The binder covers a surface of a eukaryotic N-terminal E2 ubiquitin-conjugating enzyme made up of an exposed, largely hydrophobic β-strand, a neighbouring loop rich in aromatic residues and serines, and the beginning of a helix.

Target sequence: TVFCSFDYVFLMIWIVDMEGASGTLYEGEKFQLLFKFSSRYPFDSPQVMFTGDNIPVHPHVYSNGHICLSILTEDWSPALSVQSVCLSIISMLSSCKEKRRPPDNSFYVRTCNKNPKKTKWWYHDDTC

Starting sequence of the 64-residue minibinder: NARAIEFYRGLGVPVRQLSKGEIIARVSLSDSKKMERMERFLIELFAEIRAEEEEEEEEEEGNQ

Predicted starting complex, target first:
């Protein structure tokens, strides 16, 4: 029998289906969120991003699905649930007045593939 | 790993194993009761894994 050294790396991934709220720019759109949980969840935040065929166009959502939202990083709390995170993301989408990508989208997508966990969630200088 | 798969399938959650130790499940936000049960189980499972890891680290660090 193989002991804990073989099974100590455990990863749980959830795909959460959700819809844009009625009366918003995203009404009728269906989205998928990917949650990747570490073994320290809920003390560490999950990795959360949009995935699938429809990644919403929003000033805080990058074209690769990464989301700029503080509760996913510096404002994470163990009291938050997956449902509350999903509802916060829907609220972020619902407040949108104009569908556009973040101004640094091309730079972010090119550079974050190297350091996804170290990427800050605010807008940055467009210099590469 | 088998335990997580059996639990989620018992709830009616589509789940499959991608590799040893990697499991993927799918749920709708509209099914909040199912999502709550999935999360509660996950938190308890991770607590068990962390406790087991701490026991192993203490055994290996006995030369402090």
């Amino acid at each position: 029998t193989v002991f804990c050294s073989f099974d100590y790396v455990f990863l749980m991934i959830w795909i959460v289906d959700m819809e844009g709220a009625s009366g918003t720019l995203y009404e009728g759109e269906k989205f998928q969120l990917l949650f990747k949980f570490s073994s320290r969840y809920p003390f560490d935040s999950p990795q959360v991003m949009f995935t699938g065929d429809n990644i919403p166009v929003h000033p805080h959502v990058y074209s690769n699905g990464h989301i700029c939202l503080s509760i996913l990083t510096e404002d994470w709390s163990p009291a938050l649930s997956v449902q509350s995170v999903c509802l916060s993301i829907i609220s972020m989408l619902s407040s949108c007045k104009e569908k556009r990508r973040p101004p640094d989208n091309s730079f972010y997508v090119r550079t974050c593939n190297k350091n996804p966990k170290k990427t800050k969630w605010w807008y940055h200088d467009d210099t590469c | 790993n088998a335990r997580a798969i059996e639990f989620y399938r018992g709830l009616g959650v589509p789940v499959r194993q991608l590799s040893k130790g990697e499991i993927i499940a799918r749920v709708s936000l509209s099914d909040s009761k199912k999502m709550e049960r999935m999360e509660r189980f996950l938190i308890e499972l991770f607590a068990e894994i962390r406790a087991e890891e701490e026991e192993e680290e203490e055994e290996e660090e006995g030369n402090q």

In the starting model, the binder's second strand paired with the target's strand through backbone hydrogen bonds to Leu11, Ile13, Ile15 and Asp17. The binder's second helix lay across the target's Met12, Trp14, Phe37, Tyr41 and Val82. All structures and effects on binding described here were computed, and none was measured. Each mutant was compared with the reference, meaning the best design up to that point, which at first was the starting design.

The first mutant combined M38V and E52D and was predicted to destabilize the complex. Both positions lie in the binder's second helix, where Met38 had rested against the target's Trp14 and Glu52 had made no lasting contact. The mutant could not be placed reliably on the target, so its contacts are unknown. A short, β-branched valine may reach the indole ring less well than methionine, but the two substitutions were not separated.

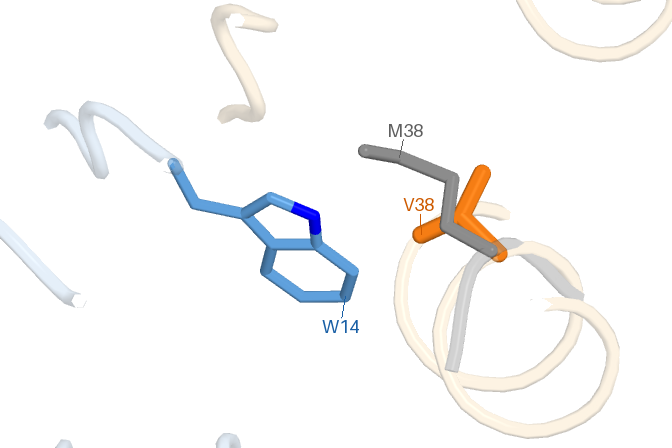
M38V beside the target's Trp14, with the old side chain in gray, the new one in orange and the target in blue. The close-ups each come from a single predicted structure, whose polar contacts are dashed; the text goes by what most predictions agree on, which may be fewer bonds.

Pairing I23L with E39I was also predicted to destabilize the complex. In the binder's strand, Leu23 kept the backbone hydrogen bonds and the contact with target Met12 but lost Phe10. In the helix, Glu39 had hydrogen-bonded to the target's Tyr41 and to the backbone of Val82, whereas isoleucine offered only nonpolar contact with Trp14 and Val82. New hydrogen bonds elsewhere, to target Trp14 and Gln83, apparently did not make up for these losses.

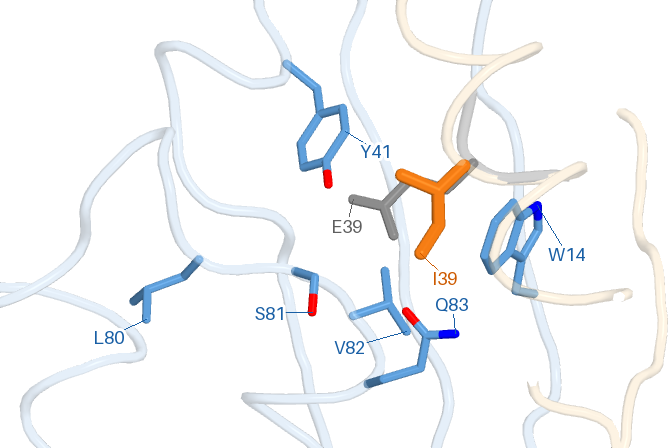
E39I among the target's Trp14, Tyr41, Ser81 and Val82.

E39I together with E53K again gave a less stable predicted complex. Binder residue 53 only grazed the target's Tyr8, as either glutamate or lysine. Ile39 once more gave up the hydrogen bonds, and the binder's Ile43 lost touch with target Pro42. Since both mutants shared E39I, the loss of polar bonding at position 39 is the likeliest explanation, although this substitution was never made alone.

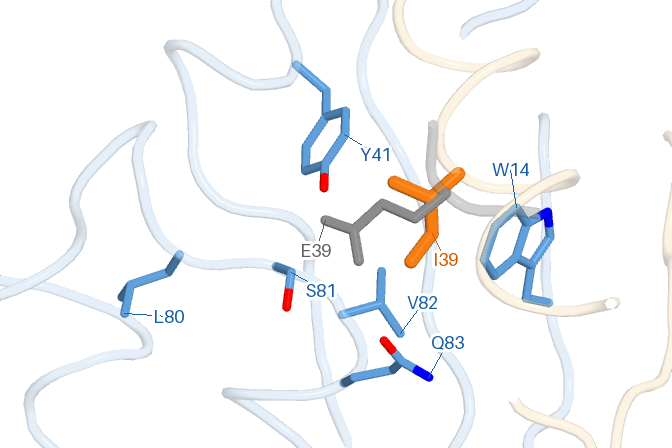
E39I in the mutant that also carried E53K, with target Trp14, Tyr41, Ser81 and Val82.

R26Q and L45I, made together, were computed to destabilize the complex. On the binder's strand, Gln26 still lay against target Ile15, but the arginine's salt bridge to Asp17 became a hydrogen bond from a neutral side chain. In the helix, Ile45 lost the contact that leucine had made with target Phe10. Either the missing charge pair or the looser hydrophobic fit could account for the result.

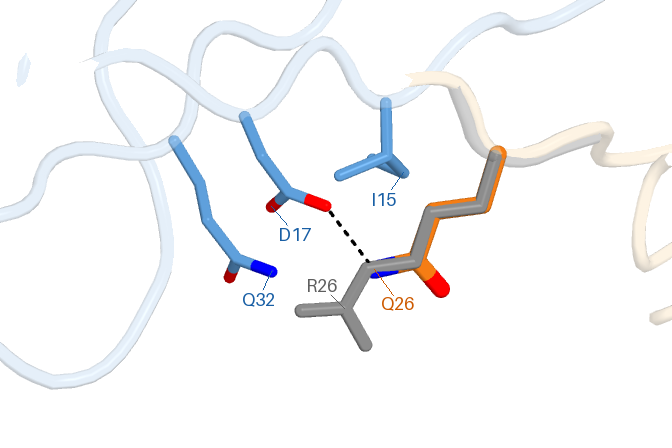
R26Q near the target's Ile15, Asp17 and Gln32.

A25V with F46L was predicted to stabilize the complex. Val25 preserved the strand's backbone bonds to target Ile13 and Ile15 and added a side-chain contact with Trp14. Valine suits β-strands, and its extra methyl groups can cover ring surface that alanine cannot reach. In the helix, Leu46 retained contact with target Ser39 and Tyr41 but gave up Phe10, Phe37 and Ser38, and the binder's Gly21 lost its backbone bond to target Leu11. The contacts thus pointed toward the valine, though this pair alone could not establish that. Both substitutions were carried forward in the new reference.

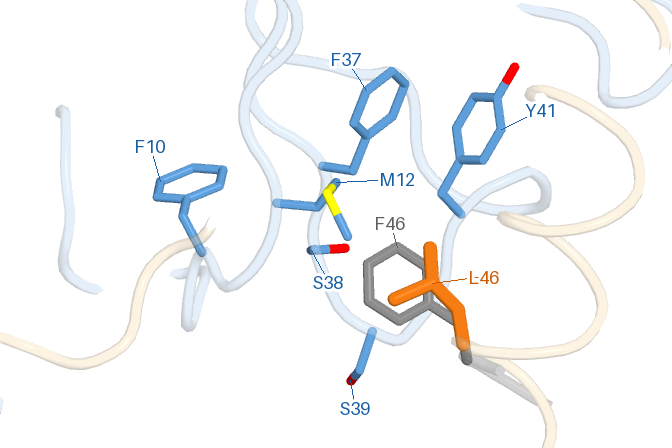
F46L with the target's Phe10, Met12, Phe37, Ser38, Ser39 and Tyr41.

On that background, M38F was predicted to destabilize the complex strongly. Phenylalanine touched the target's Trp14, as methionine had, but the binder's Val25 lost its contact with the same ring, and Arg26 fitted less closely against target Asp17. A rigid aromatic group probably crowded a space that flexible methionine could share with the strand. A larger side chain can keep its own contact while costing its neighbours theirs.

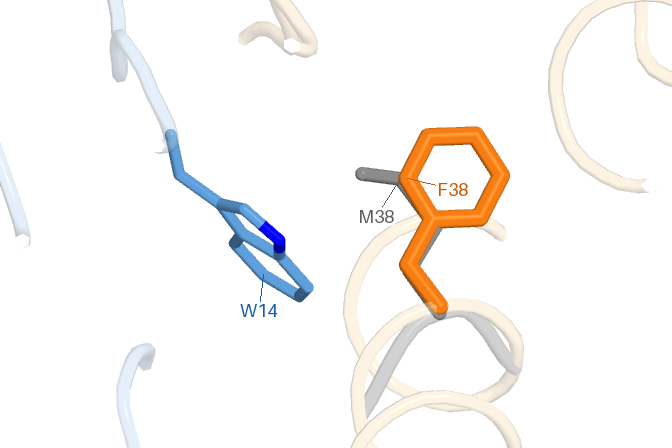
M38F next to the target's Trp14.

S28Q left the predicted stability essentially unchanged. Serine, at the end of the binder's strand, had only brushed target Asp17, while glutamine lay against it and formed a hydrogen bond. Such a bond may gain little when it replaces bonds to water and restrains a flexible side chain. The substitution was not kept.

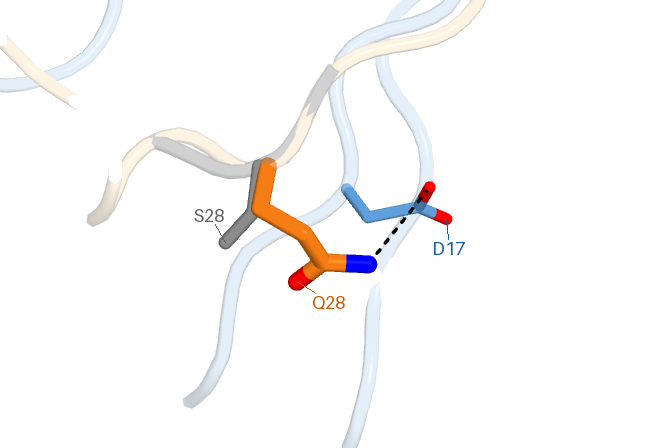
S28Q beside the target's Asp17.

With L46P, the model predicted a large destabilization. Leucine had contacted the target's Ser39 and Tyr41, but proline scarcely reached Ser39. One helical turn along, the binder's Arg50 lost its contacts with target Ser39 and Arg40 and its hydrogen bond to the Tyr41 backbone. Proline lacks the amide hydrogen that a helix needs, so it plausibly distorted the segment facing this loop.

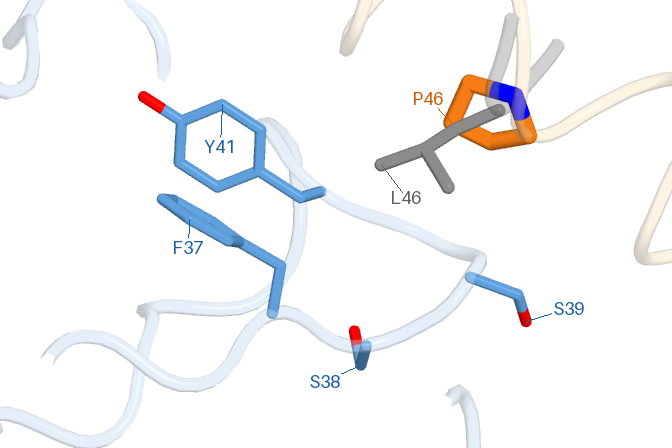
L46P opposite the target's Phe37, Ser38, Ser39 and Tyr41.

The single substitution E39Q was predicted to stabilize the complex. Glutamine kept the hydrogen bonds to target Tyr41 and the Val82 backbone, along with the contact with Ser81. Nearby, the binder's Met35 shifted from target Val16 to Trp14, Leu45 reached Met12, and Leu46 lost Ser39. A neutral amide probably pays less than a carboxylate for leaving water to sit among hydrophobic residues, while satisfying the same polar partners. This mutant became the reference, now carrying A25V, E39Q and F46L.

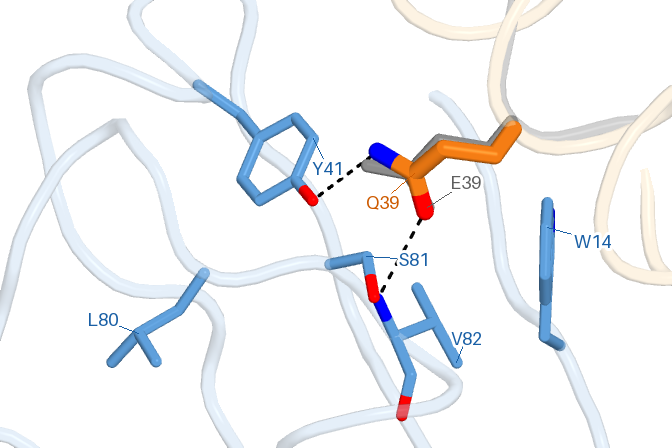
E39Q surrounded by the target's Trp14, Tyr41, Leu80, Ser81 and Val82.

E60I had no appreciable effect on computed stability. The position lies near the far end of the binder's second helix, and neither glutamate nor isoleucine engaged the target. The added hydrophobic surface had no partner, and the reference stayed as it was.

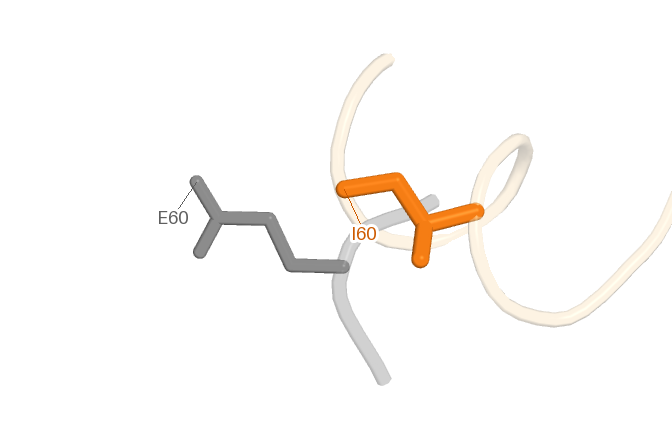
E60I, with the old binder laid onto the new pose and no target residue close enough to draw.

The mutant carrying E22S and G62L was predicted to be about as stable in complex as the reference. Glu22, early in the binder's strand, had made glancing contact with target Phe10, Leu11 and Ile13, and serine settled against Leu11. Binder position 62 stayed clear of the target as either residue. Neither substitution was retained.

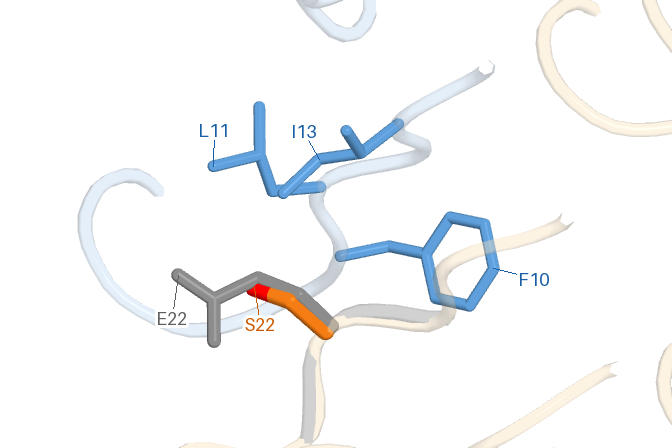
E22S alongside the target's Phe10, Leu11 and Ile13.

Q39K combined with E53R was predicted to destabilize the complex severely. Arg53 maintained the hydrogen bond that Glu53 made to target Ser39 in the reference. Lys39, however, lost the bonds to target Tyr41 and the Val82 backbone and only skimmed Trp14 and Ser81, making it the more likely cause. Lysine cannot accept a hydrogen bond as glutamate and glutamine can, and it brings a charge into a partly hydrophobic site.

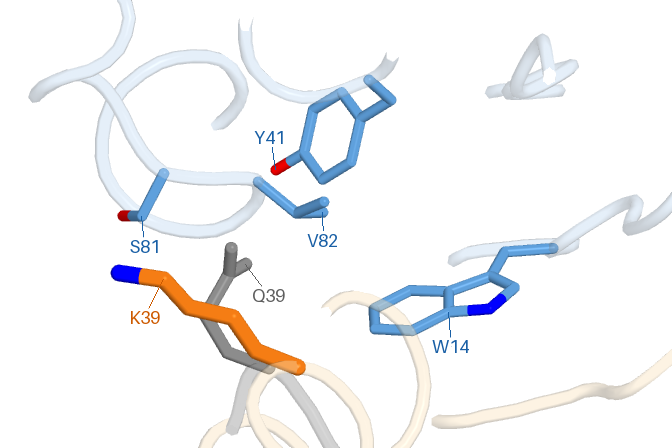
Q39K with the target's Trp14, Tyr41, Ser81 and Val82.

The adjacent strand substitutions V27M and S28K also produced a large predicted destabilization. Met27 kept the backbone bonds to target Ile15 and Asp17 and gained contacts with Trp14 and Val16, while Lys28 formed no salt bridge with Asp17. Meanwhile the binder's Met35 lost Trp14, and Arg26 lost its close fit against Asp17. The longer residue at 27 may have displaced side chains that already fitted well, though a contribution from the lysine cannot be excluded.

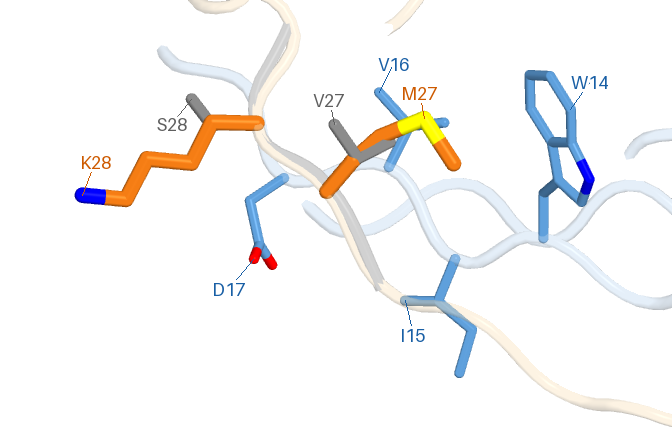
V27M and S28K along the target's Trp14, Ile15, Val16 and Asp17.

I43A was calculated to destabilize the complex. From the binder's helix, isoleucine had leaned on the rings of target Tyr41 and Pro42, and alanine held neither. Alanine is a good helix former, so the loss of hydrophobic contact with the loop is the natural explanation.

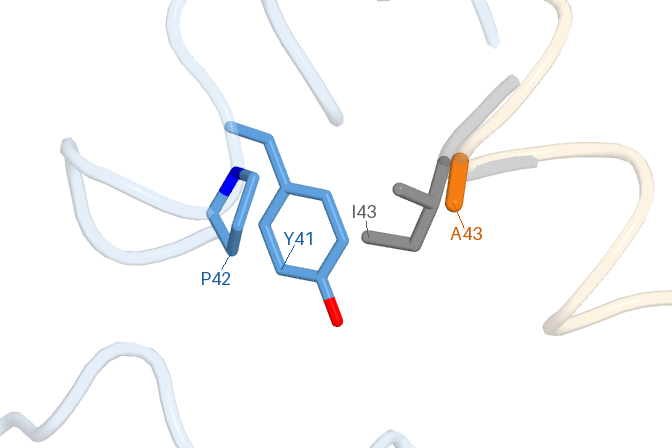
I43A facing the target's Tyr41 and Pro42.

K33R was predicted to be neutral. This helix position made no persistent contact with the target before or after the exchange, which also preserved the positive charge. The reference kept its lysine.

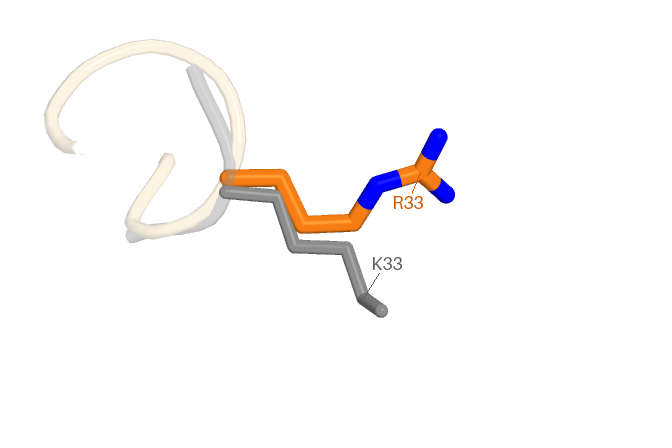
K33R, with no target residue near enough to be shown.

G62L on its own neither stabilized nor destabilized the modelled complex. As when it accompanied E22S, this residue near the binder's C-terminus found nothing on the target to hold, and it was not adopted.

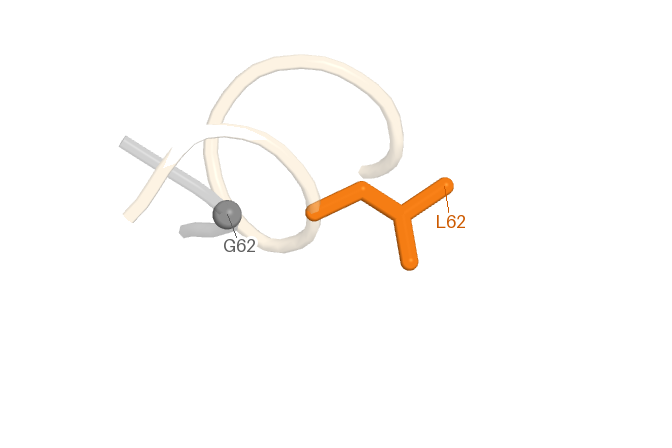
G62L, with the old binder superimposed on the new pose and no target residue within drawing range.

The reversion V25A was predicted to destabilize the complex greatly. The backbone bonds to target Ile13 and Ile15 survived, but binder residues 25 and Met35 both lost contact with Trp14, and Glu53 lost its bond to target Ser39. A new hydrogen bond from the binder's Tyr8 to Trp14 evidently did not compensate. Undoing one half of an earlier pair isolated its contribution: in this background the valine mattered a great deal, probably through its fit against Trp14.

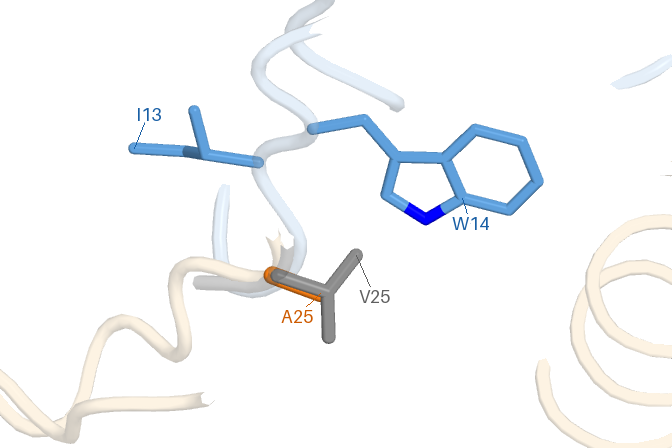
V25A beside the target's Ile13 and Trp14.

E22S with E44A made no clear difference to predicted stability. Ser22 again rested on target Leu11, and binder helix position 44 did not engage the target as glutamate or alanine. Both acidic side chains appeared dispensable, and the reference was unchanged.

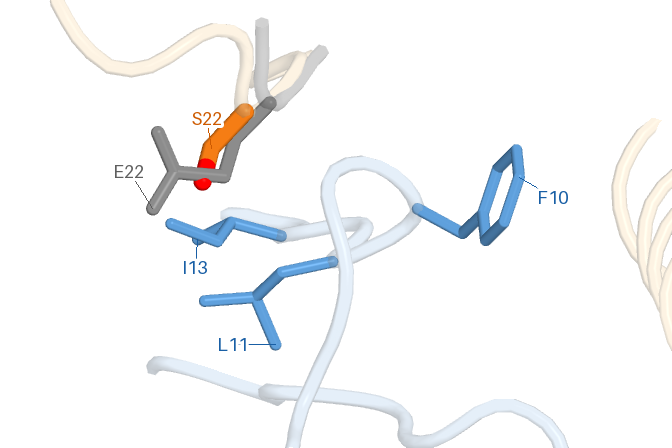
E22S in the mutant that also carried E44A, with target Phe10, Leu11 and Ile13.

The best design overall carried A25V, E39Q and F46L. Its interface was modelled with confidence, and its complex was predicted to be much more stable than that of the starting design.

Final sequence: NARAIEFYRGLGVPVRQLSKGEIIVRVSLSDSKKMERMQRFLIELLAEIRAEEEEEEEEEEGNQ

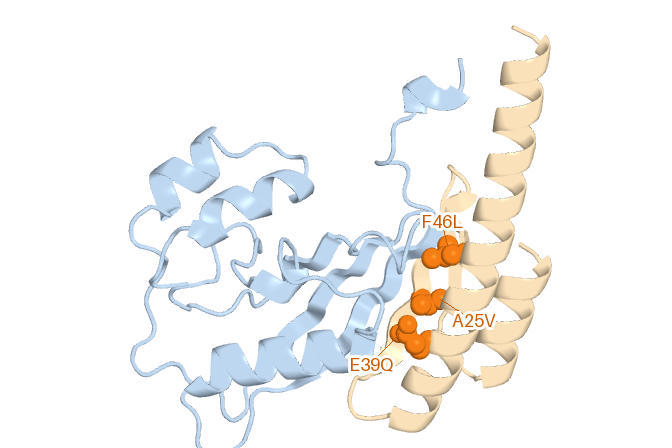
The whole final complex, with the target in pale blue, the binder in pale orange and the side chains changed by A25V, E39Q and F46L as orange spheres.

Taken together, the predictions favor a binder that pairs a strand with the target from Leu11 to Asp17 and surrounds Trp14 with hydrophobic side chains of moderate size. On the binder, that means valine at 25 and flexible methionines at 35 and 38. Position 39 is best served by a hydrogen-bond acceptor that reaches the target's Tyr41 and Val82 backbone, with neutral glutamine preferred to glutamate. Position 43 calls for enough hydrophobic bulk to cover target Tyr41 and Pro42. The binder's Leu42, Leu46 and Arg50 complete the modelled contact with that region, and Arg26 pairs with target Asp17, although the separate benefit of these residues, including that of leucine over phenylalanine at 46, was not established.

The predictions argue against alanine at 25 or 43, phenylalanine at 38 and proline at 46. Less directly, they disfavor isoleucine or lysine at 39 and extra bulk at 27. Substitutions at binder positions 22, 33, 44, 60 and 62 changed little, as did an added hydrogen bond from 28, so the expected gains in affinity lie chiefly in the fit around the target's Trp14 and the polar site between its Tyr41 and Val82.